# Mutating an antibody against a frog cystatin domain

The binder covers a patch formed by one face of a glutamate-rich helix, the edge of a neighbouring sheet, and a proline-rich segment with a short helical turn. This surface belongs to a cystatin domain-containing protein from the frog group Hyloidea. The binder is an antibody Fv with a heavy chain (HC) and a light chain (LC), each numbered sequentially. All structures and binding effects described here are computed, not measured.

Target sequence: MAGTTNEQAGEPIPHRLGGFGDEKPATEEIQEIVDSVKYDFLKQSGANATKFVALYYQSQVVAGTNYRIKVDIGGDCYCLEIFVPLPYTGNKPELTSYKKKETCKDVCHS

Starting design: VH: QVQLVQSGAEVKKPGASVKVSCKASGYTFSLRNYNWVRQAPGQGLEWIGVISPLQDATWLDQKFKDRVTITVDKSTSTAYMELSSLRSEDTAVYYCARSPLFDNYIDYWGQGTLVTVSS VL: EIVLTQSPATLSLSPGERATLSCRASESLDDGENVEFNWFQQKPGQPPKLLIHATSTLASGVPSRFSGSGSGTDFTLTISSLEPEDFAVYFCQQTSNGRSTFGGGTKVEIK

Here is the predicted structure of the unmutated complex.
């Protein structure tokens, strides 16, 4: 479902509109999303990053967008889950979870 | 350099529609959100709505929900606003205006498009 | 809908004088989610130009003679010493819950 609109102030849209899509190469826009949560990730994880480069992502339309983003931090790879709210809310992207992966080759899973 | 270049002035009859374009250059188009704001002659500013190309999502002020469609064409880096069922009180300068991807303030405005609605 | 009332409607001053522009919100913005309060300058025949965002943050390239302050319902733009290029109309704007409204404007004109 593309072009999701919010109908009512004060009533959230609480359900999934679809599953996560296929994995795609990261874009400049996806890098901007991961950069927006970099501080929170480093603080929460304690990771020592020498770079912070998004490699691949999947997305899921909800009331906003859930992203799973594979990030190379130099020596380690992480799958980040990031919620990006709809623009009219003014809310910032939120790091919802992260998981260290043994390799950067596998698709990120929940 | 950042530019938002809008389509030219239009003169319309009541009941017609108008579609205003806003071509962005000097930055990555989808790293910003695009607002539409109008200003009637001698009047203040009135927010119409916003579109996020990244999320392919729009939000319109309730006053305009039935008459405005906001779209983007990512391949041409262009935002569009279409206002239908025009009335004389819709005579205004229509601005496109960008916001940072994750913030609510407008940091750059197009030159404006005068739309005149008259019998 | 939050209404912004600007005062005065017209402020007649000379270069070098201090300008104080007020904007009052119809309800407190302190309790709003993701509230943004901004100031714009507009000269005849030109689009608005951002001066201040987040109540007091100067936009890039804006001279330090401009400052913003306020909270709750009362917000102020101050120009510490007017320059010739500062004679213009000034608009306040708030954004809360994704919806924006603008004030009616204050015209700063040469005495």

Each mutant is made from the running best and compared with it. The starting design holds that place first, although it has no reliable modelled pose.

## 1. LC E36Q

LC E36Q, in CDR-L1, is predicted to be helpful, and the mutant becomes the running best. The complex can now be modelled, but LC Q36 makes no consistent contact, so contacts do not explain the gain. Removing a negative charge may ease the approach to an acidic surface.

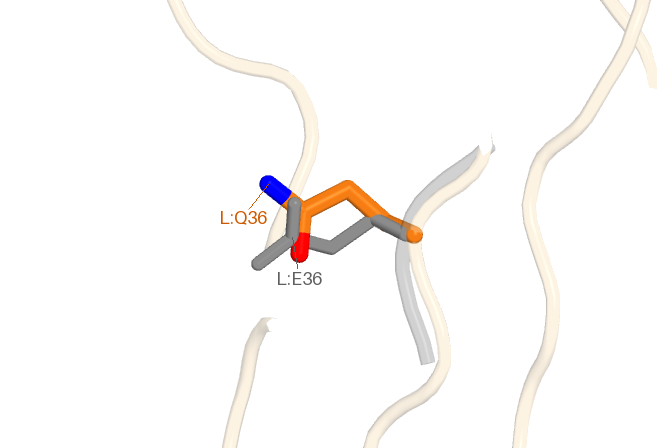
LC E36Q has no target residue near enough to draw; in the close-ups, old side chains are gray, new ones orange and target residues blue. These views use one predicted model apiece and draw its polar contacts as dashes; a bond that most other predictions lack is treated as absent in the text.

## 2. HC N104E and LC R99K

Together, HC N104E and LC R99K are expected to hurt badly, and both are dropped. Beforehand, HC N104 in CDR-H3 grazes target G90, while LC R99 in CDR-L3 has no lasting contact. The mutant cannot be placed reliably. A new carboxylate might be repelled by backbone carbonyls near target G90, but either mutation could be responsible.

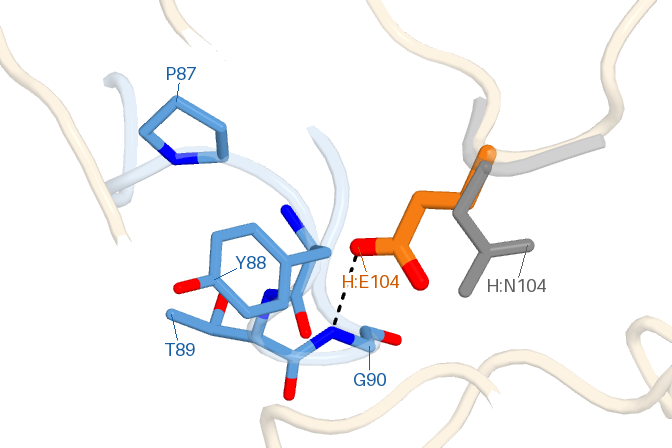
HC N104E beside target P87, Y88, T89 and G90.

## 3. HC F102L and LC G98L

The pairing of HC F102L with LC G98L is predicted to be very harmful and is discarded. HC F102, in CDR-H3, lies against target E32, I33, S36 and P93, and its backbone hydrogen-bonds to target K92. LC G98, in CDR-L3, brushes target Y88. No dependable pose remains. One leucine may underfill the space left by the ring, or the other may crowd the tyrosine.

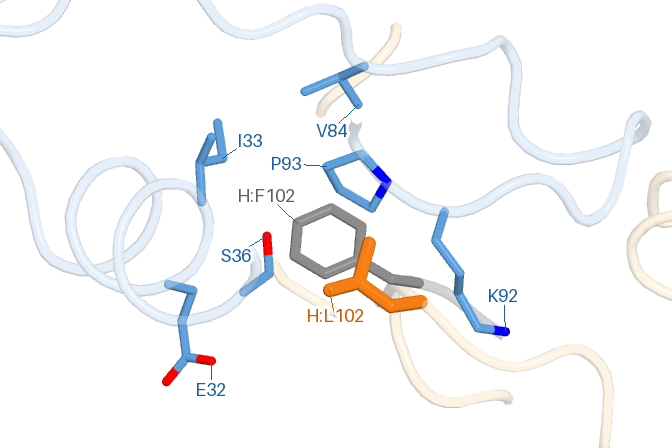
HC F102L, laid onto the earlier pose, among target E32, I33, S36, V84, K92 and P93.

## 4. HC L101I, HC D103E, HC D107E and LC T57N

Combining HC L101I, HC D103E, HC D107E and LC T57N is expected to hurt, so none is kept. In CDR-H3, HC L101 lightly touches target E32 and HC D103 forms a salt bridge with target K92. HC D107 and LC T57 (CDR-L2) have no regular partner. The mutant's pose is uncertain. Lengthening the acid might misalign the salt bridge, though no mutation is tested alone.

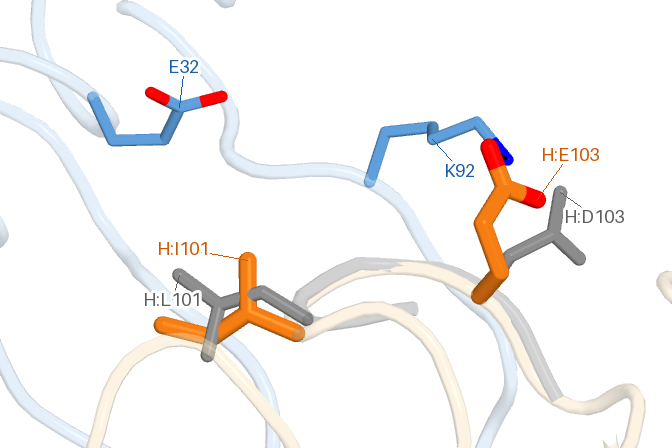
HC D103E and HC L101I with target E32 and K92.

## 5. HC T28K

HC T28K, in CDR-H1, is predicted to be harmless but brings no gain, so threonine stays. Threonine rests against target E28 and hydrogen-bonds to it. Lysine, in a shifted pose, lies along target E28 and E29 and forms a salt bridge with E29. The new polar interaction appears to replace the old one at about equal value.

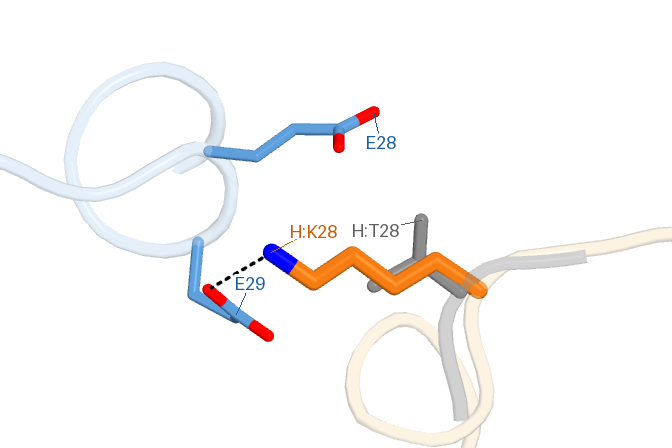
HC T28K next to target E28 and E29.

## 6. HC L31H

A large, harmful effect is predicted for HC L31H, which is rejected. This CDR-H1 leucine nestles among target E28, E29 and E32, and histidine leaves no trustworthy pose. Glutamates have nonpolar stems as well as charged tips, and leucine probably fits those stems better than a flat, polar ring does.

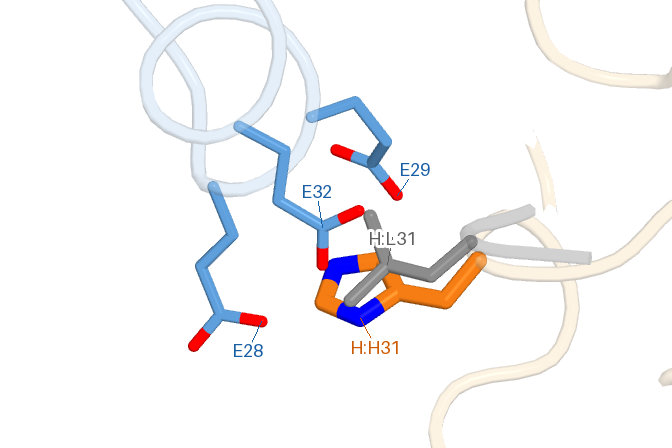
HC L31H among target E28, E29 and E32.

## 7. HC S30T, HC N104G, LC N34G and LC N97R

The set of HC S30T, HC N104G, LC N34G and LC N97R is expected to hurt severely and is not carried forward. HC S30 (CDR-H1) touches and hydrogen-bonds to target E29, and HC N104 grazes target G90. LC N34 (CDR-L1) sits against target G90 and N91, hydrogen-bonding to the latter, while LC N97 (CDR-L3) has no stable contact. The pose becomes unreliable. The glycines remove contacting side chains and may loosen their loops, but the cause is not isolated.

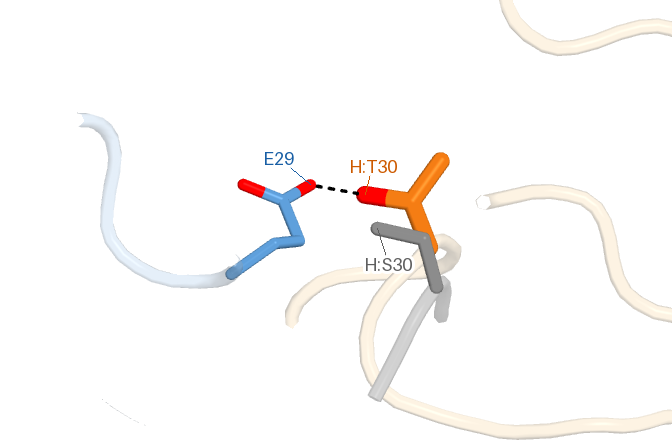
HC S30T beside target E29.

## 8. HC F102M

On its own, HC F102M is predicted to be very harmful, and phenylalanine stays. The original ring spans target E32, I33, S36 and P93, whereas the methionine mutant has no convincing pose. Hydrophobicity alone seems insufficient here. The site probably needs the shape of phenylalanine, which may also position the backbone for its hydrogen bond to target K92.

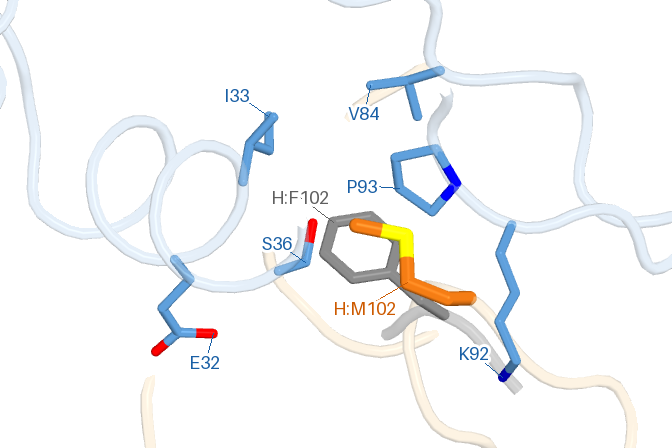
HC F102M among target E32, I33, S36, V84, K92 and P93.

## 9. HC L54Q

HC L54Q, in CDR-H2, is expected to hurt greatly and is set aside. Leucine presses against target E29, and with glutamine the complex cannot be modelled reliably. As at HC 31, a nonpolar side chain seems to suit the acidic helix better than a polar one.

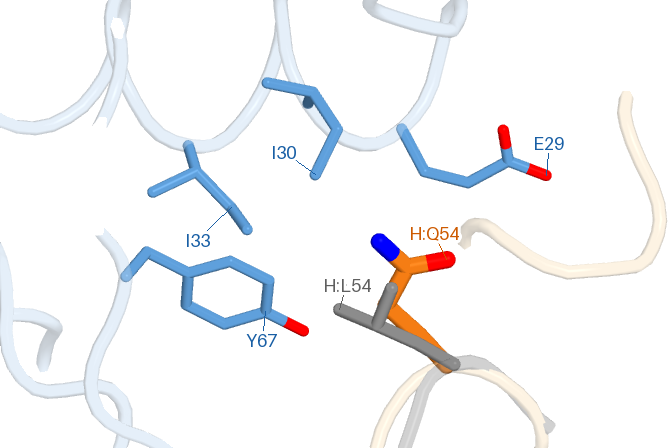
HC L54Q, laid onto the earlier pose, near target E29, I30, I33 and Y67.

## 10. HC L101M and LC T95M

Together, HC L101M and LC T95M are predicted to be helpful, and both enter the running best. Where HC L101 only skims target E32, methionine settles against it. In CDR-L3, LC T95 has no consistent contact, but methionine just reaches target Y88. Longer, flexible side chains may close small gaps, although their separate contributions are unknown.

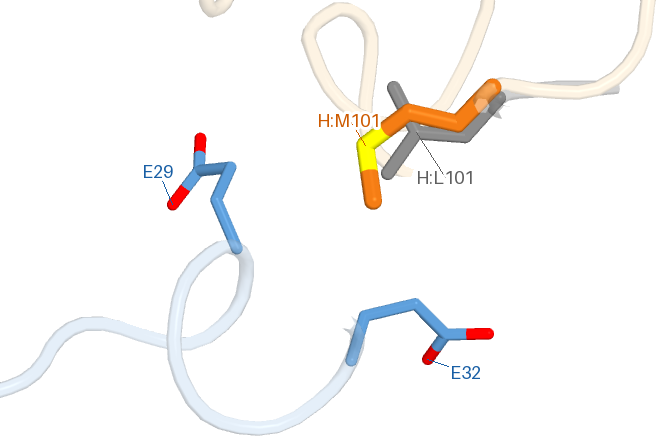
HC L101M near target E29 and E32.

## 11. HC S30T

Tested alone, HC S30T is expected neither to help nor to hurt, and serine is retained. Both residues touch target E29 and hydrogen-bond to it, so the extra methyl group seems immaterial. This suggests that the loss in mutant 7 arises from its other mutations, although the background now differs.

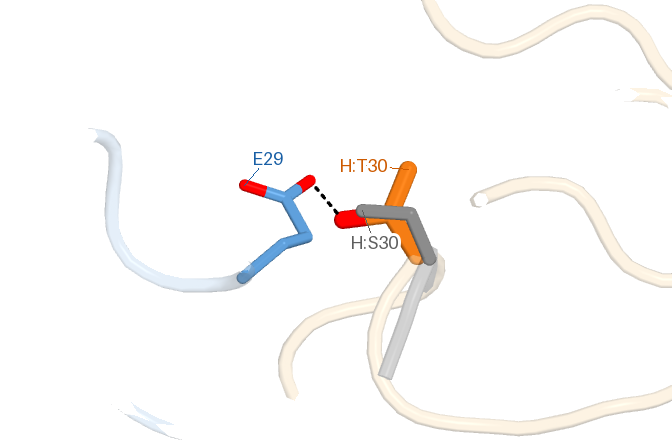
HC S30T beside target E29, with the old binder laid onto the new pose.

## 12. HC T28W and LC G98A

For HC T28W with LC G98A, the predicted effect is very harmful, and neither is adopted. HC T28 hydrogen-bonds to target E28, and LC G98 brushes target Y88. The mutant has no credible pose. Tryptophan may be too bulky, or LC 98 may need the small size and backbone freedom of glycine. The second reading also fits mutant 3, but neither mutant isolates it.

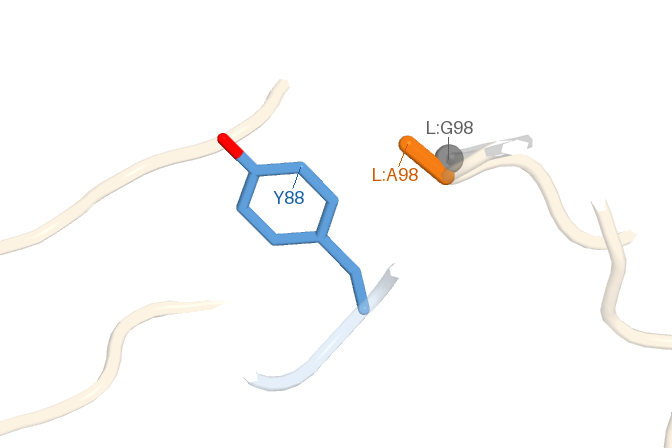
LC G98A beside target Y88.

## 13. HC W59F, LC M95T, LC N97R and LC R99P

The combination of HC W59F, LC M95T, LC N97R and LC R99P is expected to help and becomes the running best. In CDR-H2, HC W59 lies against target Y88, and phenylalanine keeps that contact while adding target E11. LC 95, a threonine again, lightly touches target T89 as well as Y88. LC 97 and LC 99 make no lasting contact before or after.

The pose shifts, so that LC Q36 gains a hydrogen bond to the backbone of target T89 and LC N34 moves off target G90. A smaller ring and a proline-stiffened CDR-L3 may let the antibody seat better, but the credit belongs to the group.

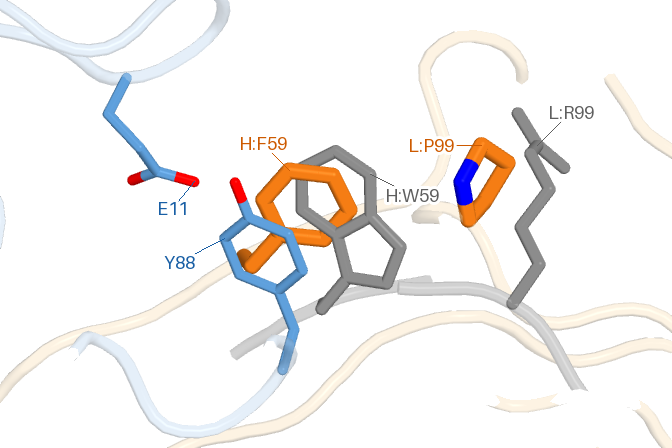
HC W59F and LC R99P with target E11 and Y88.

## 14. HC S30N

HC S30N is predicted to be harmless, with no advantage, so serine remains. Asparagine preserves both the packing and the hydrogen bond with target E29. Serine, threonine and asparagine are all small hydrogen-bond donors, which probably explains why they are interchangeable here.

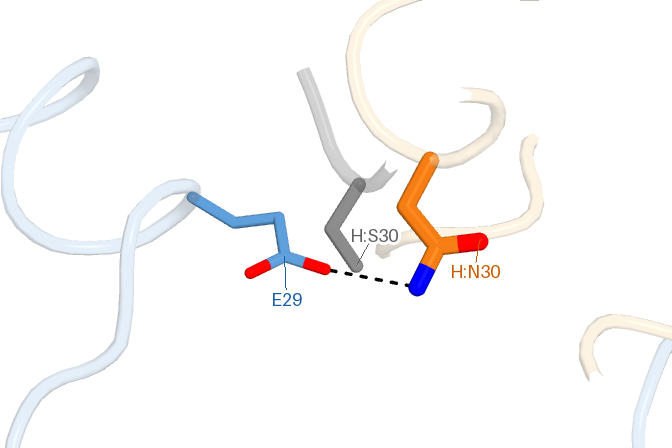
HC S30N beside target E29.

## 15. HC S52A, HC L54N, HC A57Y and HC F102W

Introducing HC S52A, HC L54N, HC A57Y and HC F102W is expected to hurt badly, and all are dropped. In CDR-H2, HC S52 rests on target P87, HC L54 on target E29 and I33, and HC A57 grazes target L86 and P87. HC F102 still bridges the helix and target P93. No reliable pose survives. Polarity at HC 54 and a reshaped HC 102 echo mutants 9 and 8, but the other mutations may contribute too.

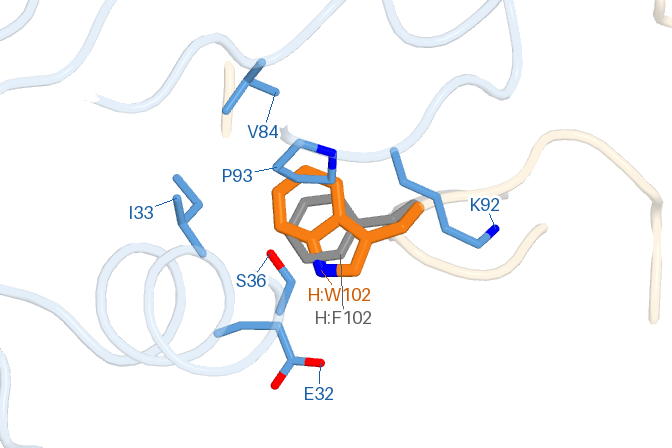
HC F102W among target E32, I33, S36, V84, K92 and P93.

## 16. HC T58V

No appreciable change is predicted for HC T58V, in CDR-H2, and the running best stands. Neither side chain makes steady contact with the target, so exchanging a hydroxyl for a methyl group probably leaves the interface undisturbed.

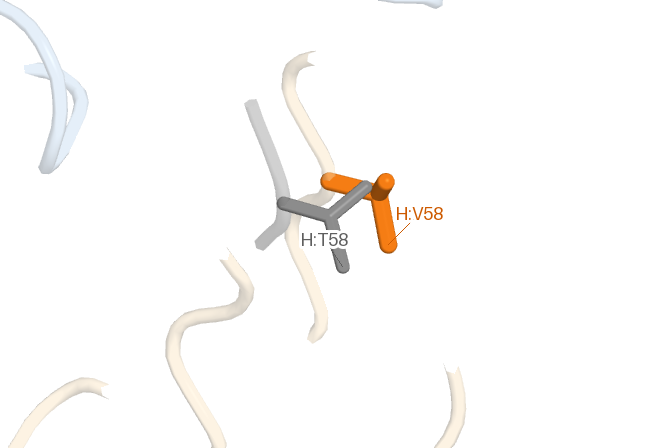
HC T58V, with no target residue close enough to draw.

## The final design

The best design overall is mutant 13, which differs from the start by HC W59F, HC L101M, LC E36Q, LC N97R and LC R99P. It is predicted to bind far better than the starting design, with moderate confidence in the modelled interface.

Final design: VH: QVQLVQSGAEVKKPGASVKVSCKASGYTFSLRNYNWVRQAPGQGLEWIGVISPLQDATFLDQKFKDRVTITVDKSTSTAYMELSSLRSEDTAVYYCARSPMFDNYIDYWGQGTLVTVSS VL: EIVLTQSPATLSLSPGERATLSCRASESLDDGENVQFNWFQQKPGQPPKLLIHATSTLASGVPSRFSGSGSGTDFTLTISSLEPEDFAVYFCQQTSRGPSTFGGGTKVEIK

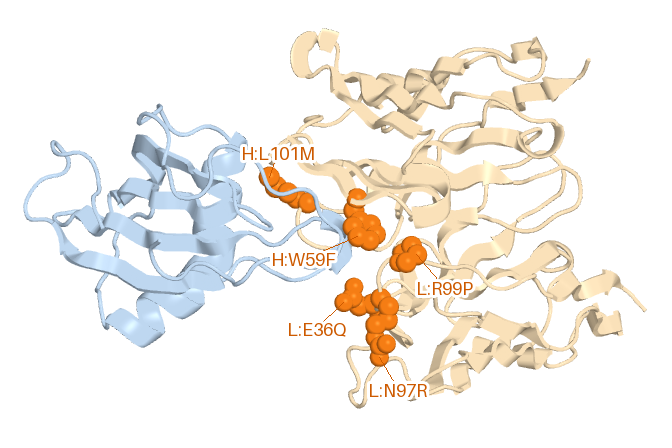
The final complex, with the target pale blue, the binder pale orange and side chains that differ from the start shown as orange spheres.

## What this target wants from a binder

Along the acidic helix, the predictions favor well-fitted nonpolar side chains: leucines at HC 31 and HC 54, methionine at HC 101, and phenylalanine at HC 102, between target I33 and P93. Hydrogen-bond donors suit the glutamate tips, with threonine or lysine at HC 28 and serine, threonine or asparagine at HC 30.

On the proline-rich side, the favored model places HC V50 and HC F59 against target Y88, HC S52 against target P87, and HC D103 in a salt bridge with target K92. Neutral amides bond to the target backbone: HC Q55 at V84 and P85 (it also bonds to target T65), HC N104 at Y88 and T89, and LC Q36 at T89. Several of these residues are never varied alone, so their roles rest on the modelled contacts.

The predictions argue against polar replacements at HC 31 or HC 54, against replacing HC F102, and against glutamate at LC 36. With less certainty, because the mutations come in groups, they also favor leaving LC G98, HC D103 and HC N104 unchanged.